# Substitutions in a minibinder against bacterial inosine-5'-monophosphate dehydrogenase

The target is bacterial inosine-5'-monophosphate dehydrogenase.

Target sequence: MMVSDILAKKGSEVATIDSSKKVSNAIRLLHDKHIGALIVTDNEQNIAGIITERDILHMYAEKSSAAENMYVKDIMTPSDKLIVGDENNDLEYVMTVMSENRIRHLPIIRERGKIAGIISIGDVIKALLKNAEHERKMLSDYIEGKYPA

Starting binder: MKKKYISKEELEAFDRAFDRFFDLLDLLVRGKISIDEFLRLSRPYLAIFAEYAKEFGIDFDDFDDDDDDE

The two are predicted to dock like this:
């Protein structure tokens, strides 16, 4: 299974936020869209970084109510430290990258650095579940003589 | 949103579940456990992630969605 297959099921829309926005704006956007990460953009619409729900949780634990007055650029993972994938990566590669870096969200870049989407650990889990169920059914049908010739 | 703050103890519990989940993913990637074993063993940790997201008003790409694209 390829990253491009997963992105095709999710659709092409990528949620973004300007780096100059407050963290409270990011929280509202994450909540309203039911997502765990936003691509952060600068005033020229270039990728400035990524901000995740875990970044926000850690910030709240450390800063309490002061957290709401912080800016996205203050807590995001900046683009020079950003780990990214490619549409042509397969699921095994994505799992390896996520495991080695302990990340739940992997931004996907296509030609010319254009954002293609974000793969989440939830997307990986759903893909694994579908593969496991498919393999189990194929083996069951073979054993029971239901396999068509 | 039901909670706007997280205690140190709650964050530590979340981070422990996070670490245990990724320990399992590493075992899967290295071929030490099967996909079926990974899915079974990781289920409690995925449930913890979903519960924390709901309690703090931050919605993950969660695993309790009934239909995605049916």
């Amino acid at each position: 299974m390829m990253v491009s297959d997963i992105l095709a099921k999710k659709g092409s829309e990528v949620a973004t936020i300007d780096s100059s926005k407050k963290v409270s704006n990011a929280i509202r956007l994450l909540h309203d869209k039911h997502i765990g990460a936003l691509i952060v953009t600068d005033n020229e619409q270039n990728i400035a970084g990524i901000i995740t729900e875990r970044d926000i949780l850690h910030m709240y634990a450390e800063k309490s109510s002061a957290a709401e007055n912080m800016y996205v650029k203050d807590i995001m993972t900046p683009s020079d430290k950003l780990i990214v994938g490619d549409e042509n990566n397969d699921l095994e590669y994505v799992m390896t990258v996520m495991s080695e870096n302990r990340i739940r969200h992997l931004p996907i870049i296509r030609e010319r650095g254009k954002i293609a989407g974000i793969i989440s650990i939830g997307d990986v889990i759903k893909a694994l579940l579908k593969n496991a169920e498919h393999e189990r059914k194929m083996l069951s049908d073979y054993i029971e003589g239901k396999y068509p010739a | 949103m039901k909670k706007k703050y997280i205690s140190k103890e709650e964050l530590e519990a979340f981070d422990r579940a996070f670490d245990r989940f990724f320990d399992l993913l590493d075992l899967l990637v290295r071929g030490k456990i099967s996909i079926d074993e990974f899915l079974r063993l990781s289920r409690p940790y995925l449930a913890i992630f979903a519960e924390y997201a709901k309690e703090f008003g931050i919605d993950f790409d969660d695993f309790d969605d009934d239909d995605d694209d049916e």

Every structure and binding outcome here is a computer prediction, with nothing measured at the bench.

## Round 1: Val29→Tyr

Binder Val29, in the first helix, rests against target Met95 and Thr96. With tyrosine there, predicted affinity falls. The ring reaches target Glu92, keeps Met95 and hydrogen-bonds to Thr96, but a compact nonpolar side chain probably fits this spot better. The starting design remains the current lead.

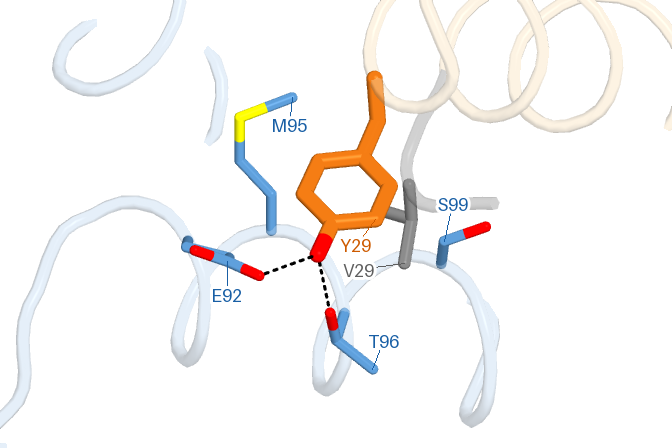
Val29→Tyr beside target Glu92, Met95, Thr96 and Ser99, with the old side chain gray, the new one orange and target residues blue. Throughout, dashed lines are the polar contacts of just the one model drawn; the description keeps to bonds found in a majority of the models.

## Round 2: Phe63→Tyr

Phe63, in the binder's C-terminal tail, touches target Ile125. The variant is predicted to bind better and becomes the current lead. Tyr63 makes no consistent target contact in this model, so the contacts leave the gain unexplained.

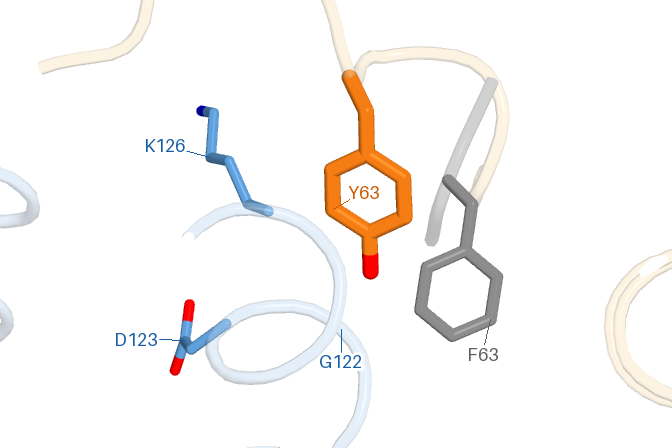
Phe63→Tyr near target Gly122, Asp123 and Lys126, with the old binder overlaid on the new pose.

## Round 3: Asp23→Asn

Asp23, in the first helix, forms a salt bridge with target Arg102. Predicted affinity holds steady, and the current lead stays. Asparagine still hydrogen-bonds to Arg102, suggesting that a neutral polar partner is enough.

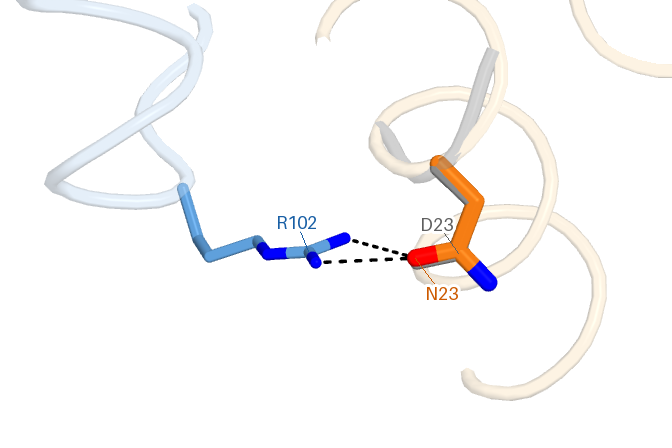
Asp23→Asn beside target Arg102.

## Round 4: Lys4→Phe, Phe38→Met, Phe56→Glu, Glu70→Leu

Lys4, near the N-terminus, grazes target Tyr60, while terminal Glu70 has no stable partner. In the second helix, Phe38 contacts target Ile125 and Leu128, and Phe56 contacts target Ile27, Glu53, Ile56 and Leu57.

The result is a large predicted loss, and the set is dropped. The binder shifts, Glu56 disengages, and Phe4 takes over much of that patch. Met38 only brushes Leu128, and Leu70 stays free. Putting a charge at a largely hydrophobic site is a plausible cause, though no substitution is isolated.

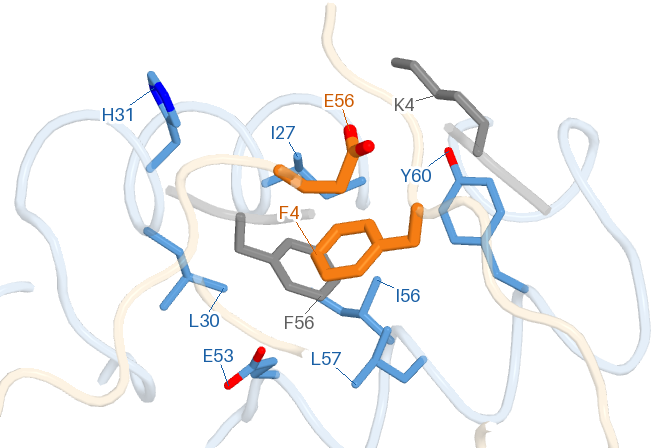
Lys4→Phe and Phe56→Glu with target residues including Ile27, Ile56, Leu57 and Tyr60.

## Round 5: Lys4→Ile, Lys8→Arg, Phe22→Leu, Asp26→Glu

Lys4 and first-helix Lys8 lightly touch target Tyr60 and Glu62, respectively. Further along that helix, Phe22 spans target Met98, Ser99 and Arg102 through Arg104, and Asp26 has a backbone hydrogen bond with Ser99.

This combination is predicted to bind worse and is discarded. Ile4 loses contact, Arg8 stays marginal, and Leu22 retains only Arg102. Glu26 gains a salt bridge to Arg102, which may not compensate for the lost aromatic surface.

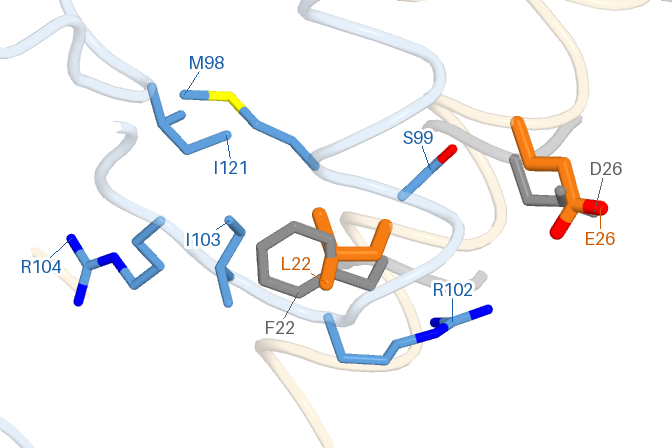
Phe22→Leu and Asp26→Glu with target residues including Met98, Ser99, Arg102 and Arg104.

## Round 6: Phe56→Val

Phe56 ends the second helix, against target Ile27, Glu53, Ile56 and Leu57. Predicted affinity rises, and valine is carried forward. It sits against target Ile56, Leu57 and Tyr60, while binder Asp59 gains a backbone hydrogen bond with target His31 and binder Phe60 reaches target His34 and Ile35. The smaller hydrophobe probably lets the following loop settle closer.

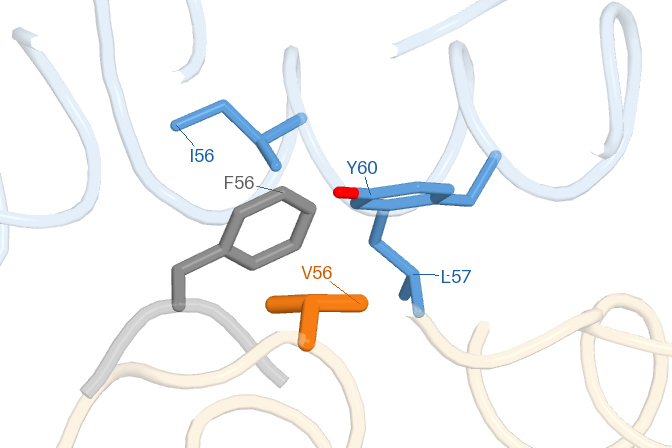
Phe56→Val near target Ile56, Leu57 and Tyr60, with the old binder overlaid on the new pose.

## Round 7: Asp62→Glu

Tail residue Asp62 lies against target Gly122. Lengthening it leaves predicted binding about the same, so aspartate stays. Glu62 touches target Ile35 and hydrogen-bonds to Ser120 and the Gly36 backbone. Those bonds may merely repay the cost of desolvating and ordering the side chain.

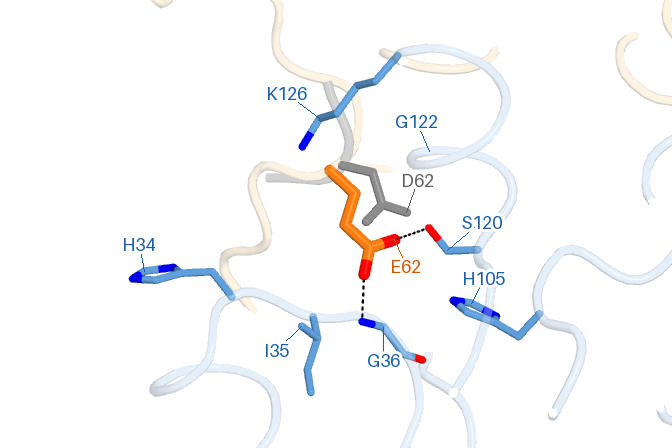
Asp62→Glu with target residues including Ile35, Gly36, Ser120 and Gly122.

## Round 8: Ile6→Leu, Val29→Ser, Ile58→Thr, Phe60→Asn

Ile6, in the N-terminal loop, contacts target Leu57, Tyr60 and Ala61, and Val29 contacts Met95 and Thr96. In the tail, Ile58 meets target Leu30 and Glu53, and Phe60 meets His34, Ile35 and Glu53.

Predicted affinity falls sharply, leaving the current lead in place. Leu6 keeps only Leu57, Ser29 only Met95, Thr58 just skims His31, and Asn60 lets go. Losing nonpolar surface in several places is the likely explanation, but the individual costs are unknown.

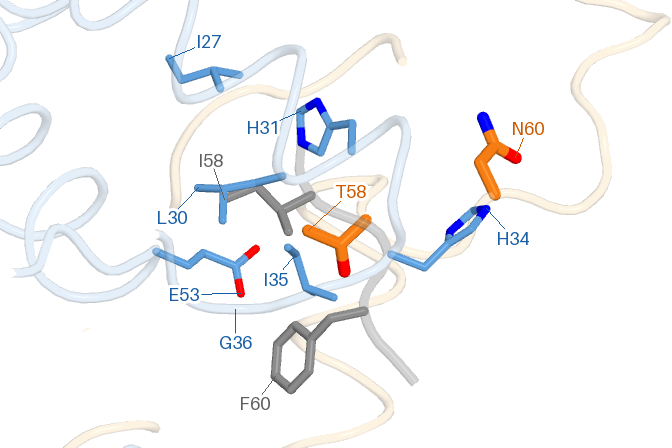
Ile58→Thr and Phe60→Asn with target residues including Leu30, His31, His34, Ile35 and Glu53.

## Round 9: Ile6→Val

Ile6 covers target Leu57, Tyr60 and Ala61 from the N-terminal loop. Predicted affinity is essentially unchanged, and isoleucine is retained. Valine reaches the same partners, so the extra carbon appears dispensable.

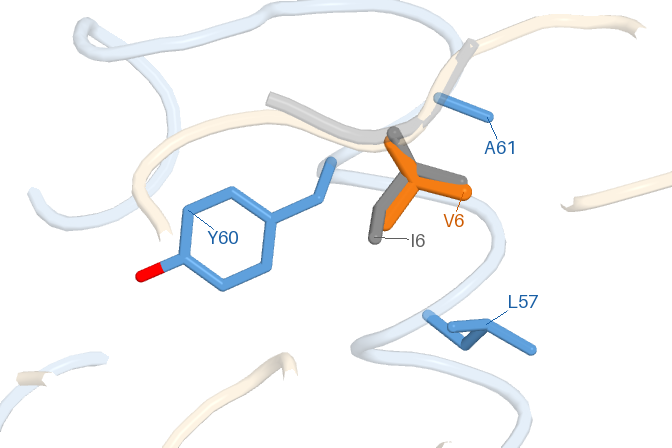
Ile6→Val beside target Leu57, Tyr60 and Ala61.

## Round 10: Leu25→Asn

Leu25, in the first helix, nestles against target Met95, Met98 and Ser99. Asparagine brings a large predicted loss and is rejected. It keeps Met95 and hydrogen-bonds to Ser99, but both it and binder Phe22 lose Met98, and binder Phe38 and Leu39 lose target Leu128. A polar amide seems poorly suited to this greasy surface.

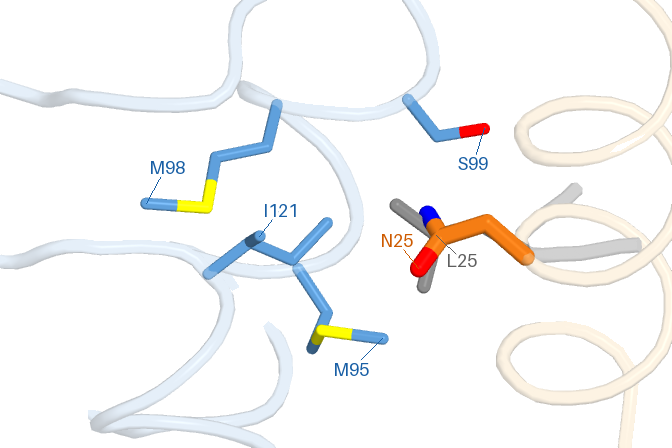
Leu25→Asn with target Met95, Met98, Ser99 and Ile121.

## Round 11: Asp62→His

Asp62 in the tail touches target Gly122. Histidine makes no appreciable difference to predicted binding and is not adopted. It only grazes target Lys126. Together with round 7, this suggests a tolerant position.

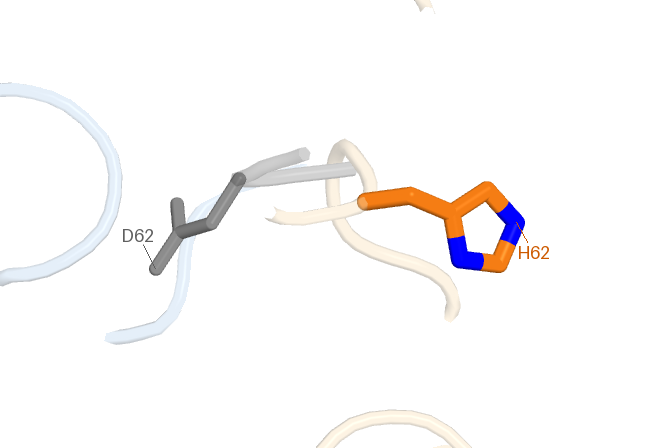
Asp62→His with the old binder overlaid on the new pose and no target residue near enough to draw.

## Round 12: Lys3→Asn, Asp15→Asn, Phe18→Leu, Ile58→Thr

N-terminal Lys3 brushes target Tyr60. In the first helix, Asp15 forms a salt bridge with target Arg54 and a hydrogen bond with His58, while Phe18 lies against Arg54, Arg102 and Arg104. Tail residue Ile58 contacts target Leu30 and Glu53.

The variant is predicted to bind much worse and is dropped. Its placement is too uncertain to read contacts from. Removing both an acid and an aromatic ring from the arginine cluster could be responsible, as could Thr58.

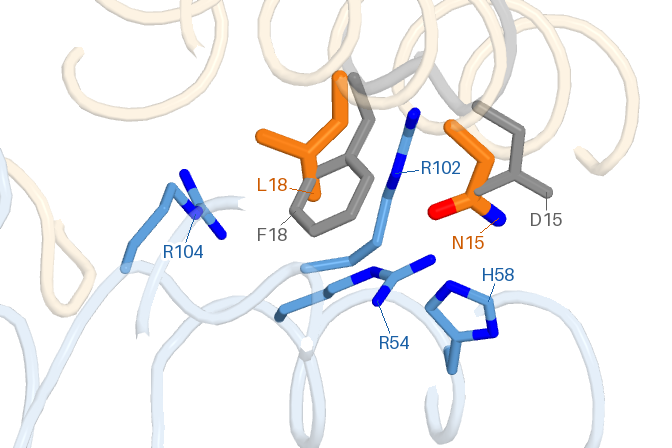
Phe18→Leu and Asp15→Asn, overlaid on the earlier design's pose, with target Arg54, His58, Arg102 and Arg104.

## Round 13: Phe49→Lys

Phe49, in the second helix, leans on target Arg104. Predicted affinity falls steeply, so phenylalanine stays. Lysine still touches Arg104 but brings a positive charge beside it. Repulsion probably contributes, along with losing a ring that can pair favorably with arginine.

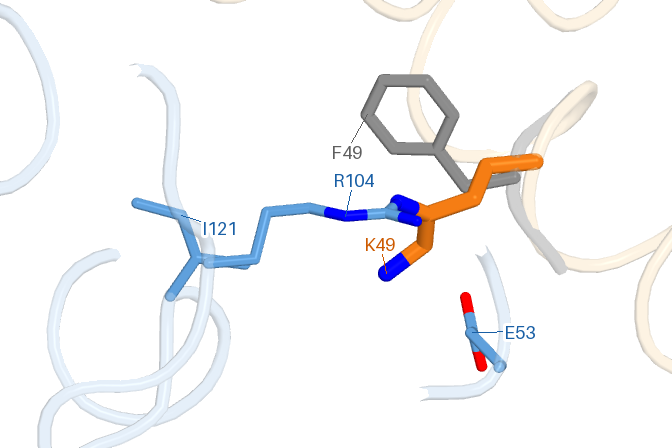
Phe49→Lys with target Glu53, Arg104 and Ile121.

## Round 14: Asp65→Ala

Asp65, far along the tail, has only glancing contact with target Leu129. Predicted binding stays level, as does the choice of current lead. Alanine has no lasting contact, consistent with a position that contributes little.

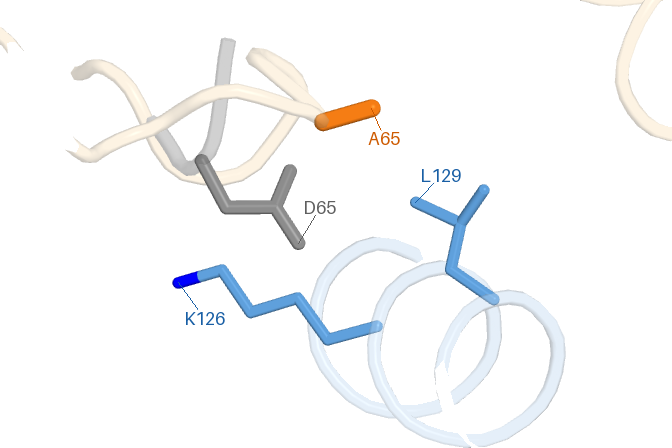
Asp65→Ala near target Lys126 and Leu129.

## Round 15: Lys4→Asn, Phe18→Tyr, Leu25→Phe, Asp61→Glu

In the terminal loops, Lys4 skims target Tyr60, and Asp61 skims His34 and Lys126. In the first helix, Phe18 contacts target Arg54, Arg102 and Arg104, and Leu25 contacts Met95, Met98 and Ser99.

Together these give a predicted gain and become the current lead. Tyr18 keeps the arginines and adds a hydrogen bond to the Arg102 backbone. Phe25 keeps leucine's partners and extends to target Ile121 and Val124. Asn4 remains peripheral and Glu61 has no regular contact. The aromatics look the likeliest contributors, though this round cannot separate them from the rest.

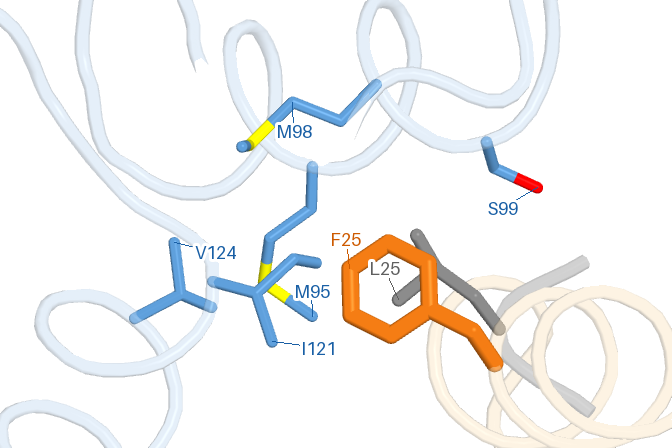
Leu25→Phe with target Met95, Met98, Ser99, Ile121 and Val124.

## Round 16: Asp26→Glu, Leu28→Phe, Ile58→Arg, Asp62→Gly

In the first helix, Asp26 hydrogen-bonds to target Ser99, and Leu28 touches Met95 and Leu128. In the tail, Ile58 contacts target Leu30 and Glu53, and Asp62 now forms a salt bridge with Arg104.

Predicted affinity falls, and none of these is kept. Glu26 pairs with Arg102, Phe28 retains only Leu128, and Arg58 and Gly62 disengage. The lost contacts may outweigh the new salt bridge, with no single substitution clearly at fault.

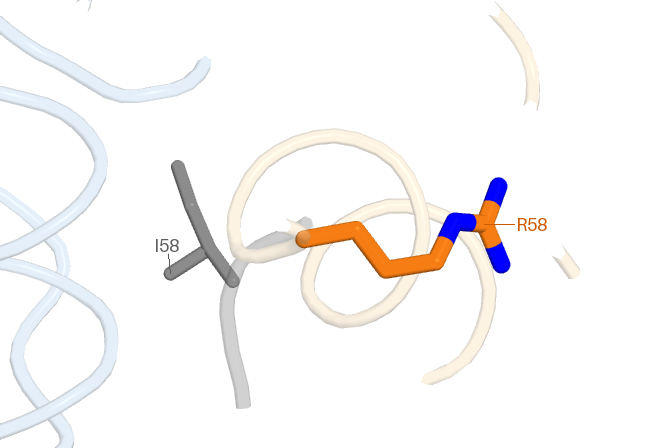
Ile58→Arg with the old binder overlaid on the new pose and no target residue within drawing range.

## Round 17: Ile58→Leu

Ile58 sits just past the second helix, against target Leu30 and Glu53. Its isomer is predicted to bind worse, so isoleucine stays. Leucine additionally reaches target Ile27 and Ile56, but binder Val56 loses target Ile56, and binder Phe25 loses target Val124. The different branching may disturb how the rest of the binder sits.

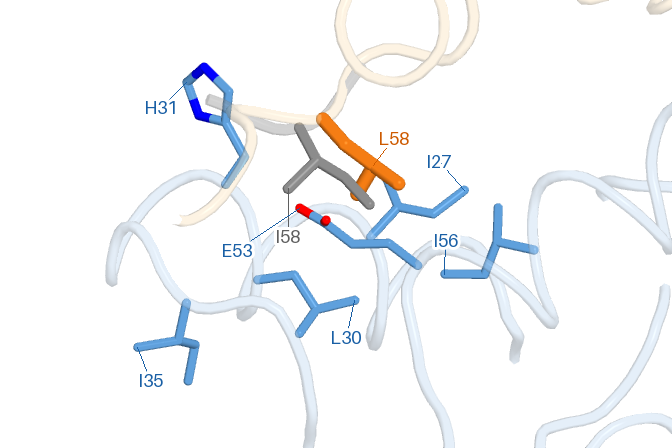
Ile58→Leu with target residues including Ile27, Leu30, Glu53 and Ile56.

## Round 18: Phe25→Leu

First-helix Phe25 contacts target Met95, Met98, Ser99, Ile121 and Val124. Reverting it produces a predicted loss, and phenylalanine is retained. Leucine no longer reaches Ile121 or Val124. This isolates one substitution from round 15 and, with round 10, suggests the site rewards a large hydrophobe.

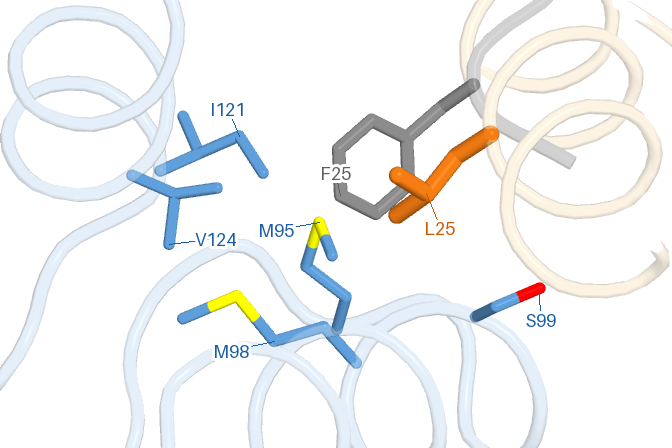
Phe25→Leu with target Met95, Met98, Ser99, Ile121 and Val124.

## Round 19: Val56→Tyr

Val56, at the end of the second helix, contacts target Ile56, Leu57 and Tyr60. With tyrosine, predicted affinity falls and the current lead stands. The ring misses target Ile56, and binder Asp59 loses its backbone hydrogen bond with target His31. As in round 6, an aromatic here seems to hinder the following loop.

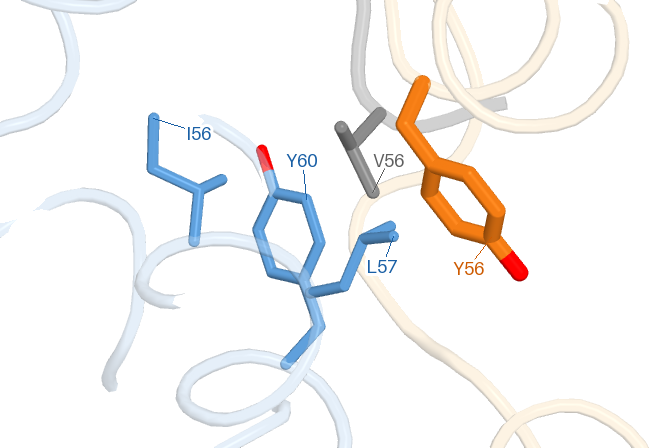
Val56→Tyr beside target Ile56, Leu57 and Tyr60.

## What the target wants

The best design comes from round 15 and carries Lys4→Asn, Phe18→Tyr, Leu25→Phe, Phe56→Val, Asp61→Glu and Phe63→Tyr. It is predicted to bind far better than the start, with a confidently modelled interface.

Final binder: MKKNYISKEELEAFDRAYDRFFDLFDLLVRGKISIDEFLRLSRPYLAIFAEYAKEVGIDFEDYDDDDDDE

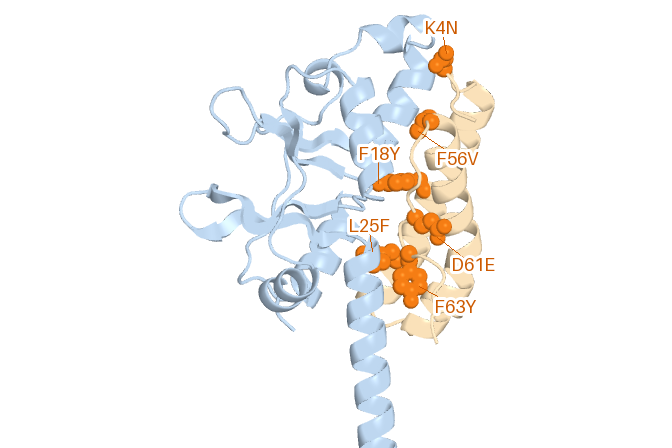
The final complex, with the target pale blue, the binder pale orange and side chains that differ from the start as orange spheres.

On the target's hydrophobic surface around Met95, Met98, Ile121 and Val124, the predictions favor a large nonpolar residue at binder position 25, with phenylalanine ahead of leucine and asparagine far behind. Nearby position 29 prefers valine to tyrosine.

Around target Arg54, Arg102 and Arg104, the favored design places aromatics at binder positions 18, 22 and 49 and an acid at 15. Only position 49 is varied alone, and there lysine is the thing to avoid. Position 23 accepts aspartate or asparagine.

Along the target helix bearing Glu53, Ile56 and Leu57, the predictions favor compact, branched hydrophobes: valine at binder position 56, isoleucine at 58, and either at 6. Avoid aromatics at 56 and leucine at 58.

In the binder's tail, tyrosine is favored at 63, where it ends up against target Ile125, Lys126 and Leu129, while positions 62 and 65 look tolerant. Overall, the predictions favor well-fitted nonpolar side chains, and a new hydrogen bond or salt bridge is no reason to give one up.